The target is the flagellar protein FliT from Paenibacillus: MDNPIVTLKCATDKIMKGLNELSYEELEQFIEDREKLINMLPDFFETHSITLEDKNDLEYILNYDIALQDRMNHLKAEAAIWLAQRSVAKSQRNAYDSKYSSDSVLMDKRE

The starting antibody Fv, numbered sequentially along its heavy (H:) and light (L:) chains, with target residues left unprefixed, is: VH: QVQLVQSGAEVKKPGASVKVSCKAFGYTFTWYLIHWVRQAPGQGLEWVGWIYPLADLTNYAQKFQGRVTMTRDTSISTAYMELSRLRSDDTAVYYCARAKYLSRYFKIWGQGTMVTVSS VL: DIQMTQSPSSVSASVGDRVTIACRASESINYSLNWYQQRPGKAPQLLIYAALFLQSGVPSRFSGSGSGTDFTLTINSLQPEDFATYYCQQGRSLNLTFGGGTKLEIK

Predicted complex (target, then binder):
């Protein structure tokens, strides 16, 4: 069984090189895959001793958690703000239409 | 179902040490960080540090460096915070809280442990 | 460390009021700001994470806004159960910090 920490470190190094160019979906998928690797650690270390190198690698990975979380929160916030701005515009138009009309429904398909 | 249960209240004299426990239920203990946060009576929240139970990795607030030690026993899913050389201004409720590996916020908190330091 | 400043330190309001609580960071924390509610004698409870997002089970009368250094928690149509102390907390660094708190009292 390959050491999941080595895989985590390699994956972290790879993603950090292009972090600002990832889409929300790509980053979300990476975080999900990373979580699966983290969840394998308890089982792996039932039969393997954790070494000083393993601890150093985990600390390295943890330091990049800040940048990953920051980028994910940024992308989530941008999406939420964009959706809220569209919802406000729809509500303003619907409030106006309700004043002069009882039925006005158009769905905006762009997101 | 997921919960953190802390040890009972402690009364200590200045210069002593205290060790507070935090036992985890309903999840895999080694998947999450355990943070410690304290609150002096009538005061705000103050972060003490965290431990990653899997690897026994710790990070302490600068204020507590040299006085705090965070440990764990993974066989009983329990984290510990030990604070030494106690002073009266260490009187506080000490909380443990769980955070996901990537998250820096706390959904799950222990009930708190009152530590009173008085002469 | 990143200092978090809350204002006001306390506010008196009536049921049904709209209340706004401010939080300022000493440096940019982007969206890495969380809000907690604490009732007397209880542990804090998460309300808002990542500046904008309601935690599951939190009523929609709560909302968060802001980014960078300036953040706001808003409670629309205040309810009796909302009288508590509110804390912001930055999660930008490994060394977490909390604001000083805002006590919301019934008028």
């Amino acid at each position: 069984m390959d050491n999941p920490i080595v895989t985590l470190k390699c994956a972290t190094d790879k993603i950090m090189k292009g972090l600002n160019e990832l889409s929300y979906e790509e980053l979300e998928q990476f975080i999900e895959d990373r979580e699966k690797l983290i969840n394998m650690l308890p089982d792996f270390f039932e039969t393997h001793s954790i070494t000083l190198e393993d601890k150093n690698d985990l600390e390295y990975i943890l330091n990049y958690d800040i940048a990953l979380q920051d980028r994910m929160n940024h992308l989530k916030a941008e999406a939420a703000i964009w959706l809220a701005q569209r919802s406000v515009a729809k509500s303003q138009r619907n409030a106006y239409d309700s004043k002069y009309s009882s039925d006005s429904v158009l769905m905006d398909k762009r997101e | 179902q997921v919960q953190l249960v802390q040890s009972g209240a402690e009364v200590k004299k200045p210069g002593a040490s205290v060790k507070v426990s935090c036992k985890a239920f309903g999840y895999t203990f080694t998947w999450y960080l355990i943070h410690w946060v304290r609150q002096a009576p009538g005061q705000g929240l103050e972060w003490v540090g965290w431990i990653y139970p899997l690897a026994d990795l710790t990070n302490y607030a600068q204020k507590f460096q040299g006085r705090v030690t965070m440990t764990r026993d993974t066989s009983i899913s329990t984290a510990y915070m030990e604070l030494s050389r106690l002073r009266s201004d260490d009187t506080a409720v000490y909380y443990c809280a769980r955070a996901k590996y990537l998250s820096r916020y706390f959904k799950i908190w222990g009930q708190g442990t009152m530590v009173t330091v008085s002469s | 460390d990143i200092q978090m400043t809350q204002s006001p330190s306390s506010v008196s309001a009536s049921v049904g009021d709209r209340v706004t609580i401010a939080c300022r960071a000493s440096e940019s924390i982007n969206y890495s700001l969380n809000w907690y509610q604490q009732r007397p004698g209880k542990a804090p409870q998460l309300l808002i994470y990542a500046a904008l997002f309601l935690q599951s089970g939190v009523p929609s009368r709560f909302s968060g806004s802001g980014s960078g250094t300036d953040f706001t928690l808003t409670i629309n149509s205040l309810q009796p159960e909302d009288f508590a102390t509110y804390y912001c907390q930055q999660g930008r660094s490994l060394n977490l910090t909390f604001g000083g708190g805002t006590k919301l009292e019934i008028k």

All structures and changes in binding described here come from computation, not experiment.

## Round 1: H:Tyr52

The substitution is H:Tyr52 to Val in CDR-H2, where the ring rests against Leu58 and Leu62. If it is engineered into this binder, the target is predicted to find an essentially unchanged partner. Valine only grazes the two leucines, suggesting that close packing here is dispensable. The starting design remains the template.

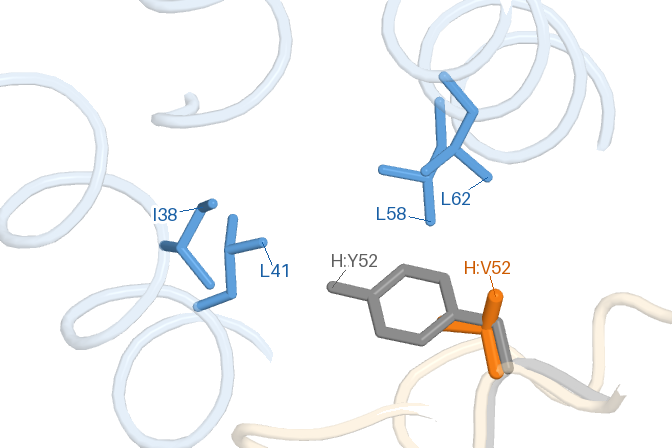
H:Tyr52 to Val beside Leu58 and Leu62, with the old side chain gray, the new one orange and target residues blue. Dashes in these pictures mark polar contacts in a single prediction; the description keeps to bonds found in a majority of the models.

## Round 2: H:Leu57

H:Leu57 to Tyr replaces a CDR-H2 side chain lying against Leu58 and Glu59. The model suggests that this leaves affinity far lower than before. The complex cannot be modelled reliably, so the new contacts are unknown, but the ring may be too bulky for this site.

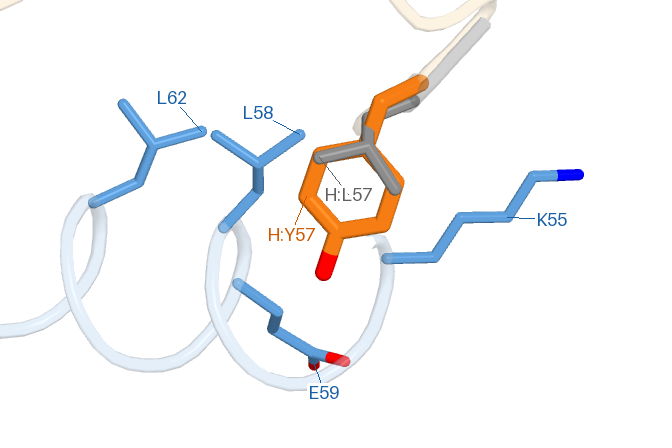
H:Leu57 to Tyr, with Lys55, Leu58, Glu59 and Leu62.

## Round 3: H:Thr30, H:Tyr52 and L:Arg92

This round combines H:Thr30 to Val, H:Tyr52 to Asn and L:Arg92 to Ser. The threonine skims Pro42, the tyrosine meets Leu58 and Leu62, and the arginine forms a salt bridge with Asp70. The variant is expected to be less able to bind the target. No dependable binding geometry emerges. A polar group beside the leucines or the missing charge pair could contribute, but the effects cannot be separated.

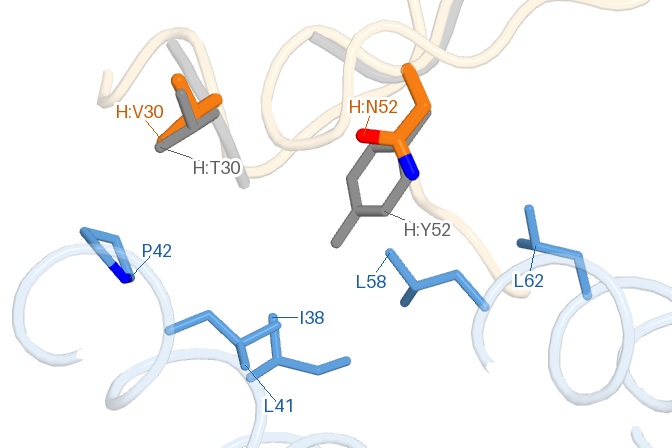
H:Tyr52 to Asn and H:Thr30 to Val, with Pro42, Leu58 and Leu62.

## Round 4: H:Tyr52, H:Leu57 and H:Leu102

H:Tyr52 to Ile and H:Leu57 to Pro alter the contacts with Leu58, Glu59 and Leu62, while H:Leu102 to Gln replaces a CDR-H3 residue touching Ile31 and Asp65. Together they make predicted binding much weaker. The binder's placement is uncertain. Proline may distort CDR-H2, and glutamine may suit the nonpolar Ile31 poorly.

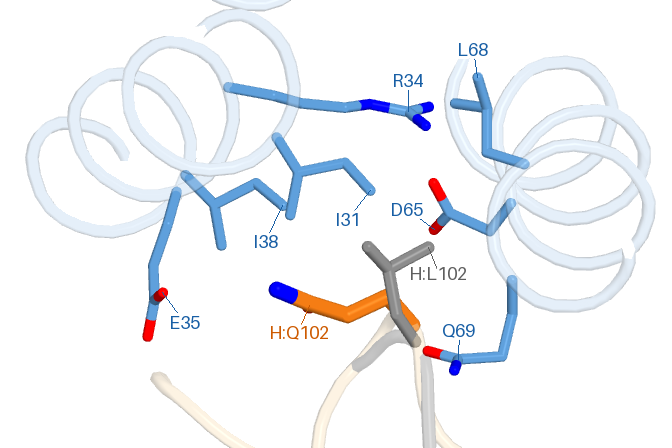
H:Leu102 to Gln, with Ile31, Asp65, Leu68 and Gln69.

## Round 5: L:Tyr31

L:Tyr31 to Ser removes a CDR-L1 ring that spans His74, Ala77 and Ile81. The computed takeaway is that binding deteriorates. The model settles on no clear arrangement, but serine is probably too small to cover these successive helical turns.

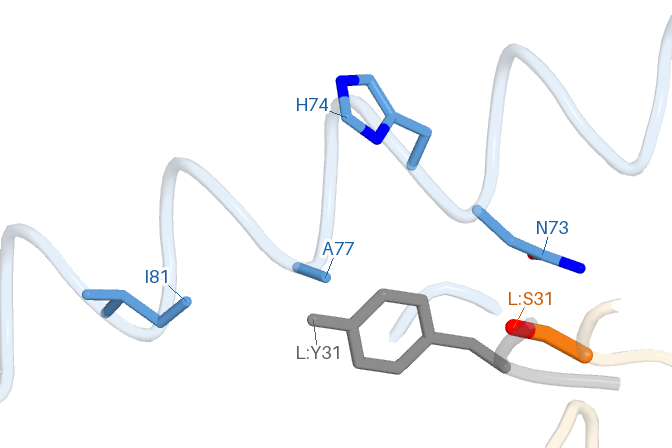
L:Tyr31 to Ser, with His74, Ala77 and Ile81.

## Round 6: L:Leu52, L:Phe53 and L:Gly91

The substitutions are L:Leu52 to Tyr, L:Phe53 to Glu and L:Gly91 to Asn. The leucine contacts Ala77 and Ile81, the phenylalanine covers Lys76, Ala77 and Ala80, and the glycine brushes Gln69. With all three installed, the target is expected to find much the same partner.

L:Tyr52 rests on Ala77 and hydrogen-bonds to its backbone, L:Glu53 just reaches Lys76, and L:Asn91 makes no lasting contact. The new bond may offset the lost packing. None is retained.

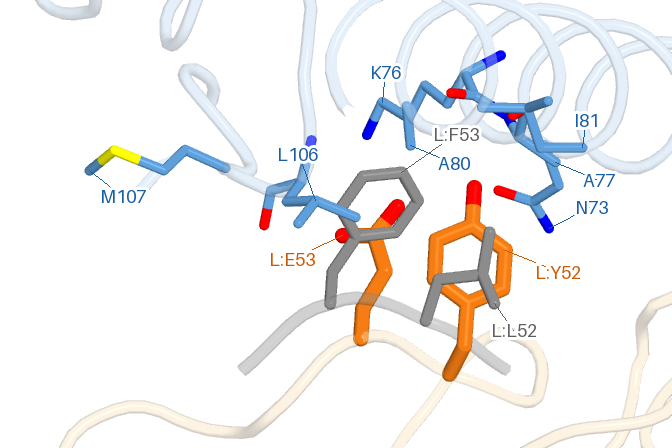
L:Phe53 to Glu and L:Leu52 to Tyr, with Lys76, Ala77, Ala80 and Ile81.

## Round 7: H:Arg104

H:Arg104 to Lys alters a CDR-H3 residue that lies against Gln69 and shares a backbone hydrogen bond with it. The model suggests that affinity stays about where it was. Lysine only skims Asp65, but H:Ser103 picks up a backbone bond to Gln69, which may compensate. The template keeps arginine.

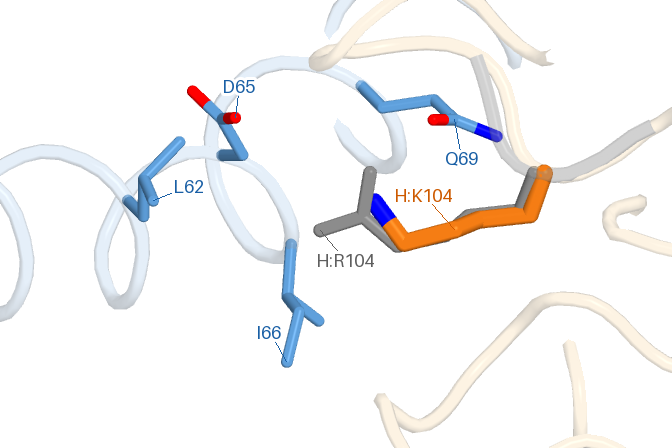
H:Arg104 to Lys, with Asp65, Ile66 and Gln69.

## Round 8: H:Tyr101

H:Tyr101 to Pro replaces a CDR-H3 ring contacting Arg34, Ile38, Leu62 and Asp65. This variant is predicted to be better able to bind the target, and it becomes the template. Proline makes only glancing contact with Arg34, Leu62 and Asp65, so contacts do not explain the gain. Its restricted backbone may hold the loop in a favorable shape.

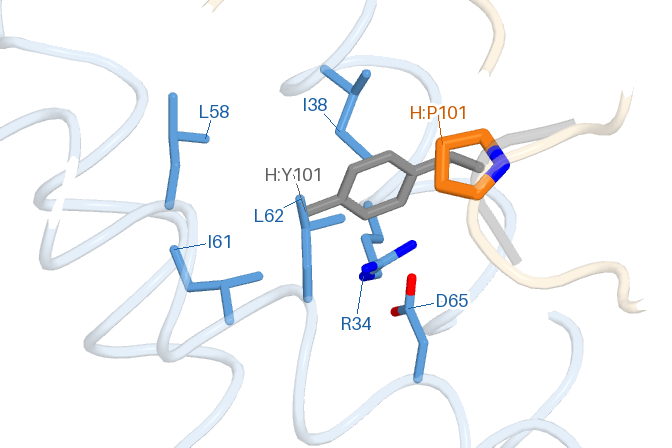
H:Tyr101 to Pro, with Arg34, Ile38, Leu62 and Asp65.

## Round 9: L:Ser32

L:Ser32 to Asn lengthens a CDR-L1 residue at the fringe of Gln69, Asp70 and Asn73. It makes modelled binding much stronger and is carried forward. Asparagine sits against Asp70 and hydrogen-bonds to both Asp70 and Asn73. Its amide, which can donate and accept hydrogen bonds, probably bridges a gap too wide for serine.

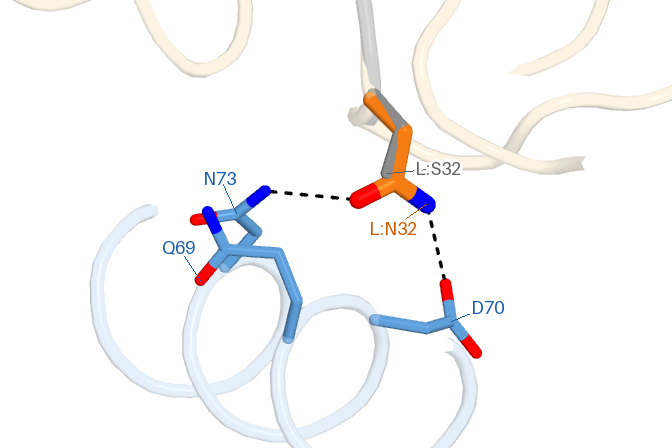
L:Ser32 to Asn, with Gln69, Asp70 and Asn73.

## Round 10: H:Tyr105

H:Tyr105 to Glu exchanges a CDR-H3 ring in marginal contact with Gln69 for an acid. The upshot of the prediction is that binding holds steady. Glutamate hydrogen-bonds to Gln69, but the cost of drawing a charge away from water may cancel the benefit. The template is unchanged.

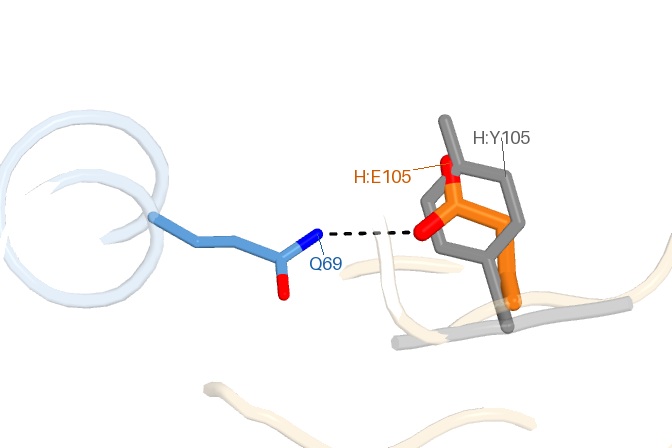
H:Tyr105 to Glu, with Gln69.

## Round 11: L:Arg92

L:Arg92 to Phe replaces a CDR-L3 residue that, in the current template, leans on Asp70 without a salt bridge. If phenylalanine is introduced, the target is predicted to find a comparable partner. The ring also leans on Asp70, suggesting that positive charge is not essential here. Arginine is retained.

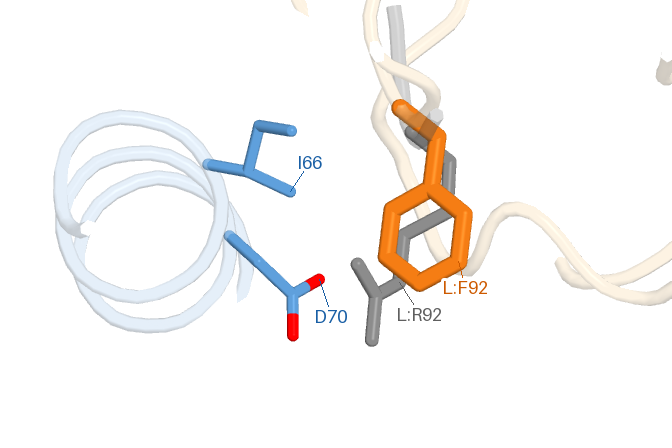
L:Arg92 to Phe, with Ile66 and Asp70.

## Round 12: H:Thr30, H:Arg104 and L:Tyr31

H:Thr30 to Tyr, H:Arg104 to Tyr and L:Tyr31 to Gln are made together. In the template, the threonine skims Pro42, the arginine contacts Ile66, and the tyrosine covers His74, Ala77 and Ile81 while hydrogen-bonding to Glu78. The model puts affinity far lower than before.

H:Tyr30 meets Pro42, and H:Tyr104 adds hydrogen bonds with Asp65 and Gln69. However, L:Gln31 reaches only Asn73 and Ala77, and CDR-H2 contacts with Leu58 and Leu62 are rearranged. Losing the L:Tyr31 ring plausibly contributes, as in round 5, although no single cause is isolated.

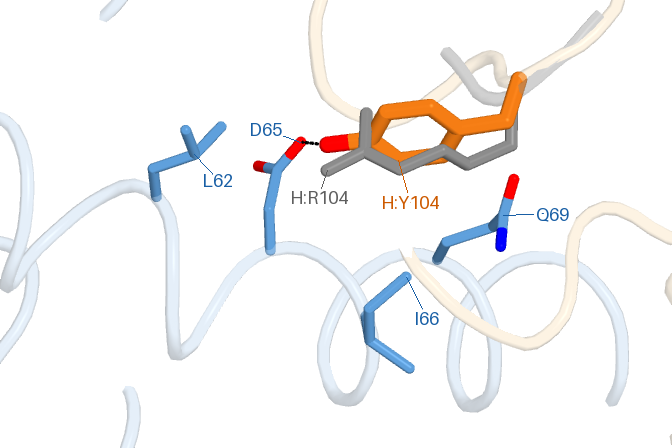
H:Arg104 to Tyr, with Asp65, Ile66 and Gln69.

## Round 13: L:Asn30

L:Asn30 to His changes a CDR-L1 residue hydrogen-bonded to Asp70 and His74. The variant is expected to be about as able to bind as the template, and is not adopted. Histidine loses the His74 bond but keeps the one to Asp70 and adds packing there, apparently an even trade.

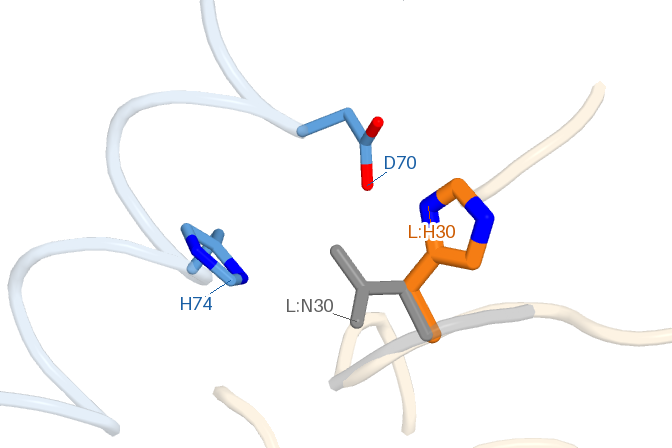
L:Asn30 to His, with Asp70 and His74.

## Round 14: H:Leu57, H:Ser103 and H:Tyr105

This round joins H:Leu57 to Ile, at the contact with Leu58 and Glu59, with H:Ser103 to Gln and H:Tyr105 to Phe, both at the edge of Gln69. The set makes predicted binding stronger, and all three enter the template.

H:Ile57 keeps both contacts and adds Lys55, with which H:Asp56 gains a backbone hydrogen bond. H:Gln103 still only brushes Gln69, and H:Phe105 has no persistent partner. This points toward CDR-H2, though none of the three is tested alone.

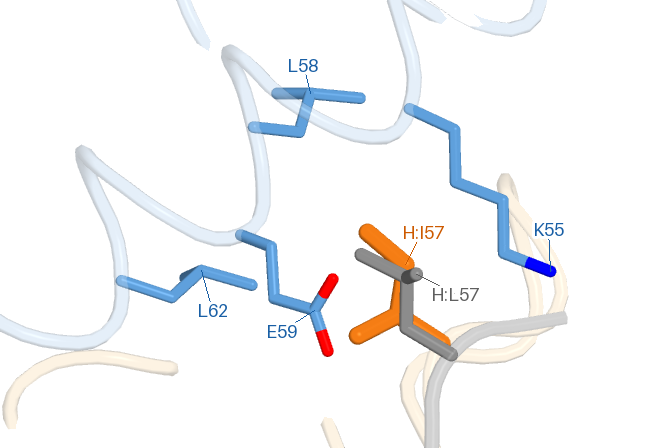
H:Leu57 to Ile, with Lys55, Leu58, Glu59 and Leu62.

## Round 15: L:Asn32

L:Asn32 to Ser restores the starting residue in place of the amide bonded to Asp70 and Asn73. The modelled takeaway is that binding deteriorates, so asparagine stays. Serine bonds to Asn73 alone, and L:Asn30 loses its bond to His74. As in round 9, engaging both Asp70 and Asn73 appears to matter.

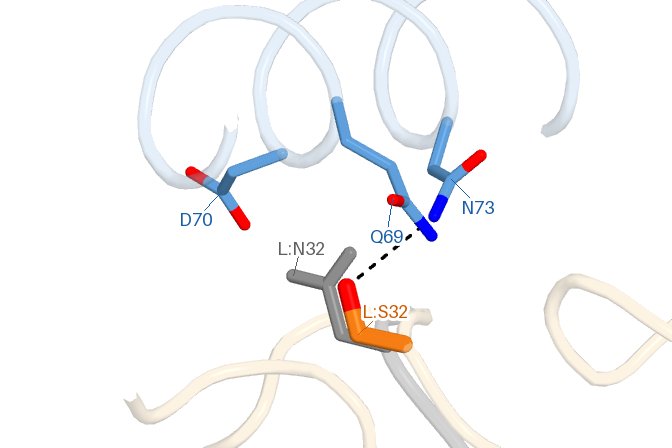
L:Asn32 to Ser, with Gln69, Asp70 and Asn73.

## Round 16: H:Gln103, L:Ala50 and L:Arg92

The substitutions are H:Gln103 to Lys, L:Ala50 to His and L:Arg92 to Met. The outgoing residues graze Gln69, abut Asn73 and lean on Asp70, respectively. With these built in, the target is predicted to find a much looser partner.

Lysine and methionine preserve the old contacts, and L:His50 adds a hydrogen bond to Asn73. Elsewhere, L:Asn32 loses its packing against Asp70, and the bonds from L:Asn30 to His74 and H:Asp56 to Lys55 disappear. The larger histidine may displace CDR-L1, but the other substitutions could also contribute.

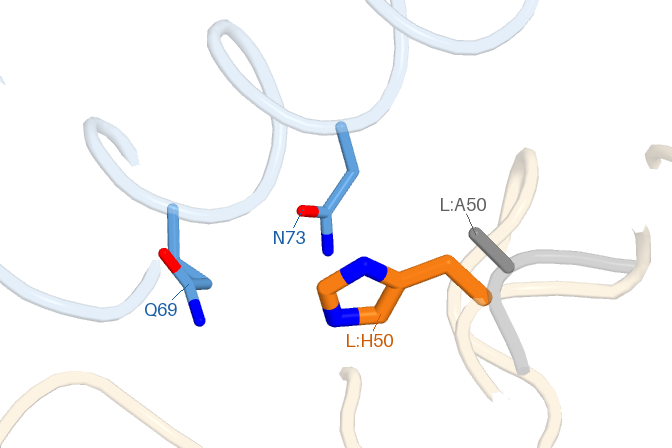
L:Ala50 to His, with Gln69 and Asn73.

## Round 17: H:Trp31

H:Trp31 to Lys replaces a CDR-H1 ring resting against Asn39 and Pro42. The model suggests that this leaves affinity higher than before, and the substitution is kept. Lysine retains both contacts, H:Thr28 takes over from H:Leu54 at Pro42, and H:Ile57 gains Leu62. A slimmer, flexible side chain may let the heavy chain settle more favorably.

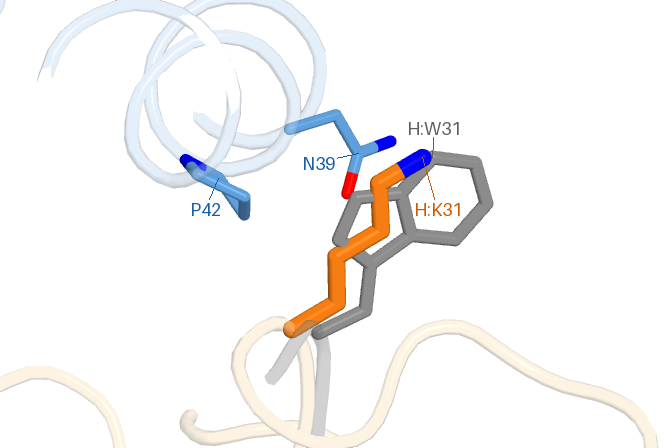
H:Trp31 to Lys, with Asn39 and Pro42.

## Final design and target preferences

The best design, predicted to bind far better than the start, carries H:Trp31 to Lys, H:Leu57 to Ile, H:Tyr101 to Pro, H:Ser103 to Gln, H:Tyr105 to Phe and L:Ser32 to Asn: VH: QVQLVQSGAEVKKPGASVKVSCKAFGYTFTKYLIHWVRQAPGQGLEWVGWIYPLADITNYAQKFQGRVTMTRDTSISTAYMELSRLRSDDTAVYYCARAKPLQRFFKIWGQGTMVTVSS VL: DIQMTQSPSSVSASVGDRVTIACRASESINYNLNWYQQRPGKAPQLLIYAALFLQSGVPSRFSGSGSGTDFTLTINSLQPEDFATYYCQQGRSLNLTFGGGTKLEIK

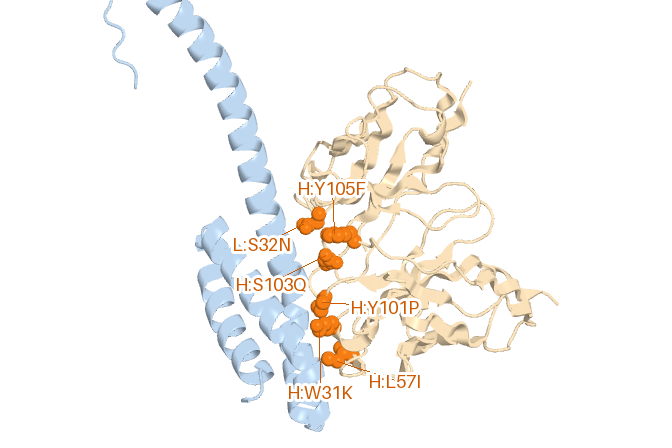
The final complex, with FliT pale blue, the binder pale orange and side chains that differ from the start as orange spheres.

On the light chain, the predictions favor an amide at L:32 bridging Asp70 and Asn73, a hydrogen-bonding residue at L:30, and tyrosine at L:31 along the helix from His74 to Ile81. On the heavy chain, they favor a branched aliphatic residue at H:57 against Leu58 and Glu59, with proline at H:101 and lysine at H:31 preferred over the starting aromatics. H:Leu54 and H:Leu102 supply further nonpolar contact, though neither is varied alone.

H:52, H:104, H:105 and L:92 each tolerate at least one replacement. The predictions disfavor tyrosine at H:57 and serine at L:31 or L:32. Proline at H:57, glutamine at H:102 or L:31, and histidine at L:50 are suspect, but only from combined substitutions. An added hydrogen bond does not by itself raise predicted affinity, and seems most useful when neighboring contacts survive.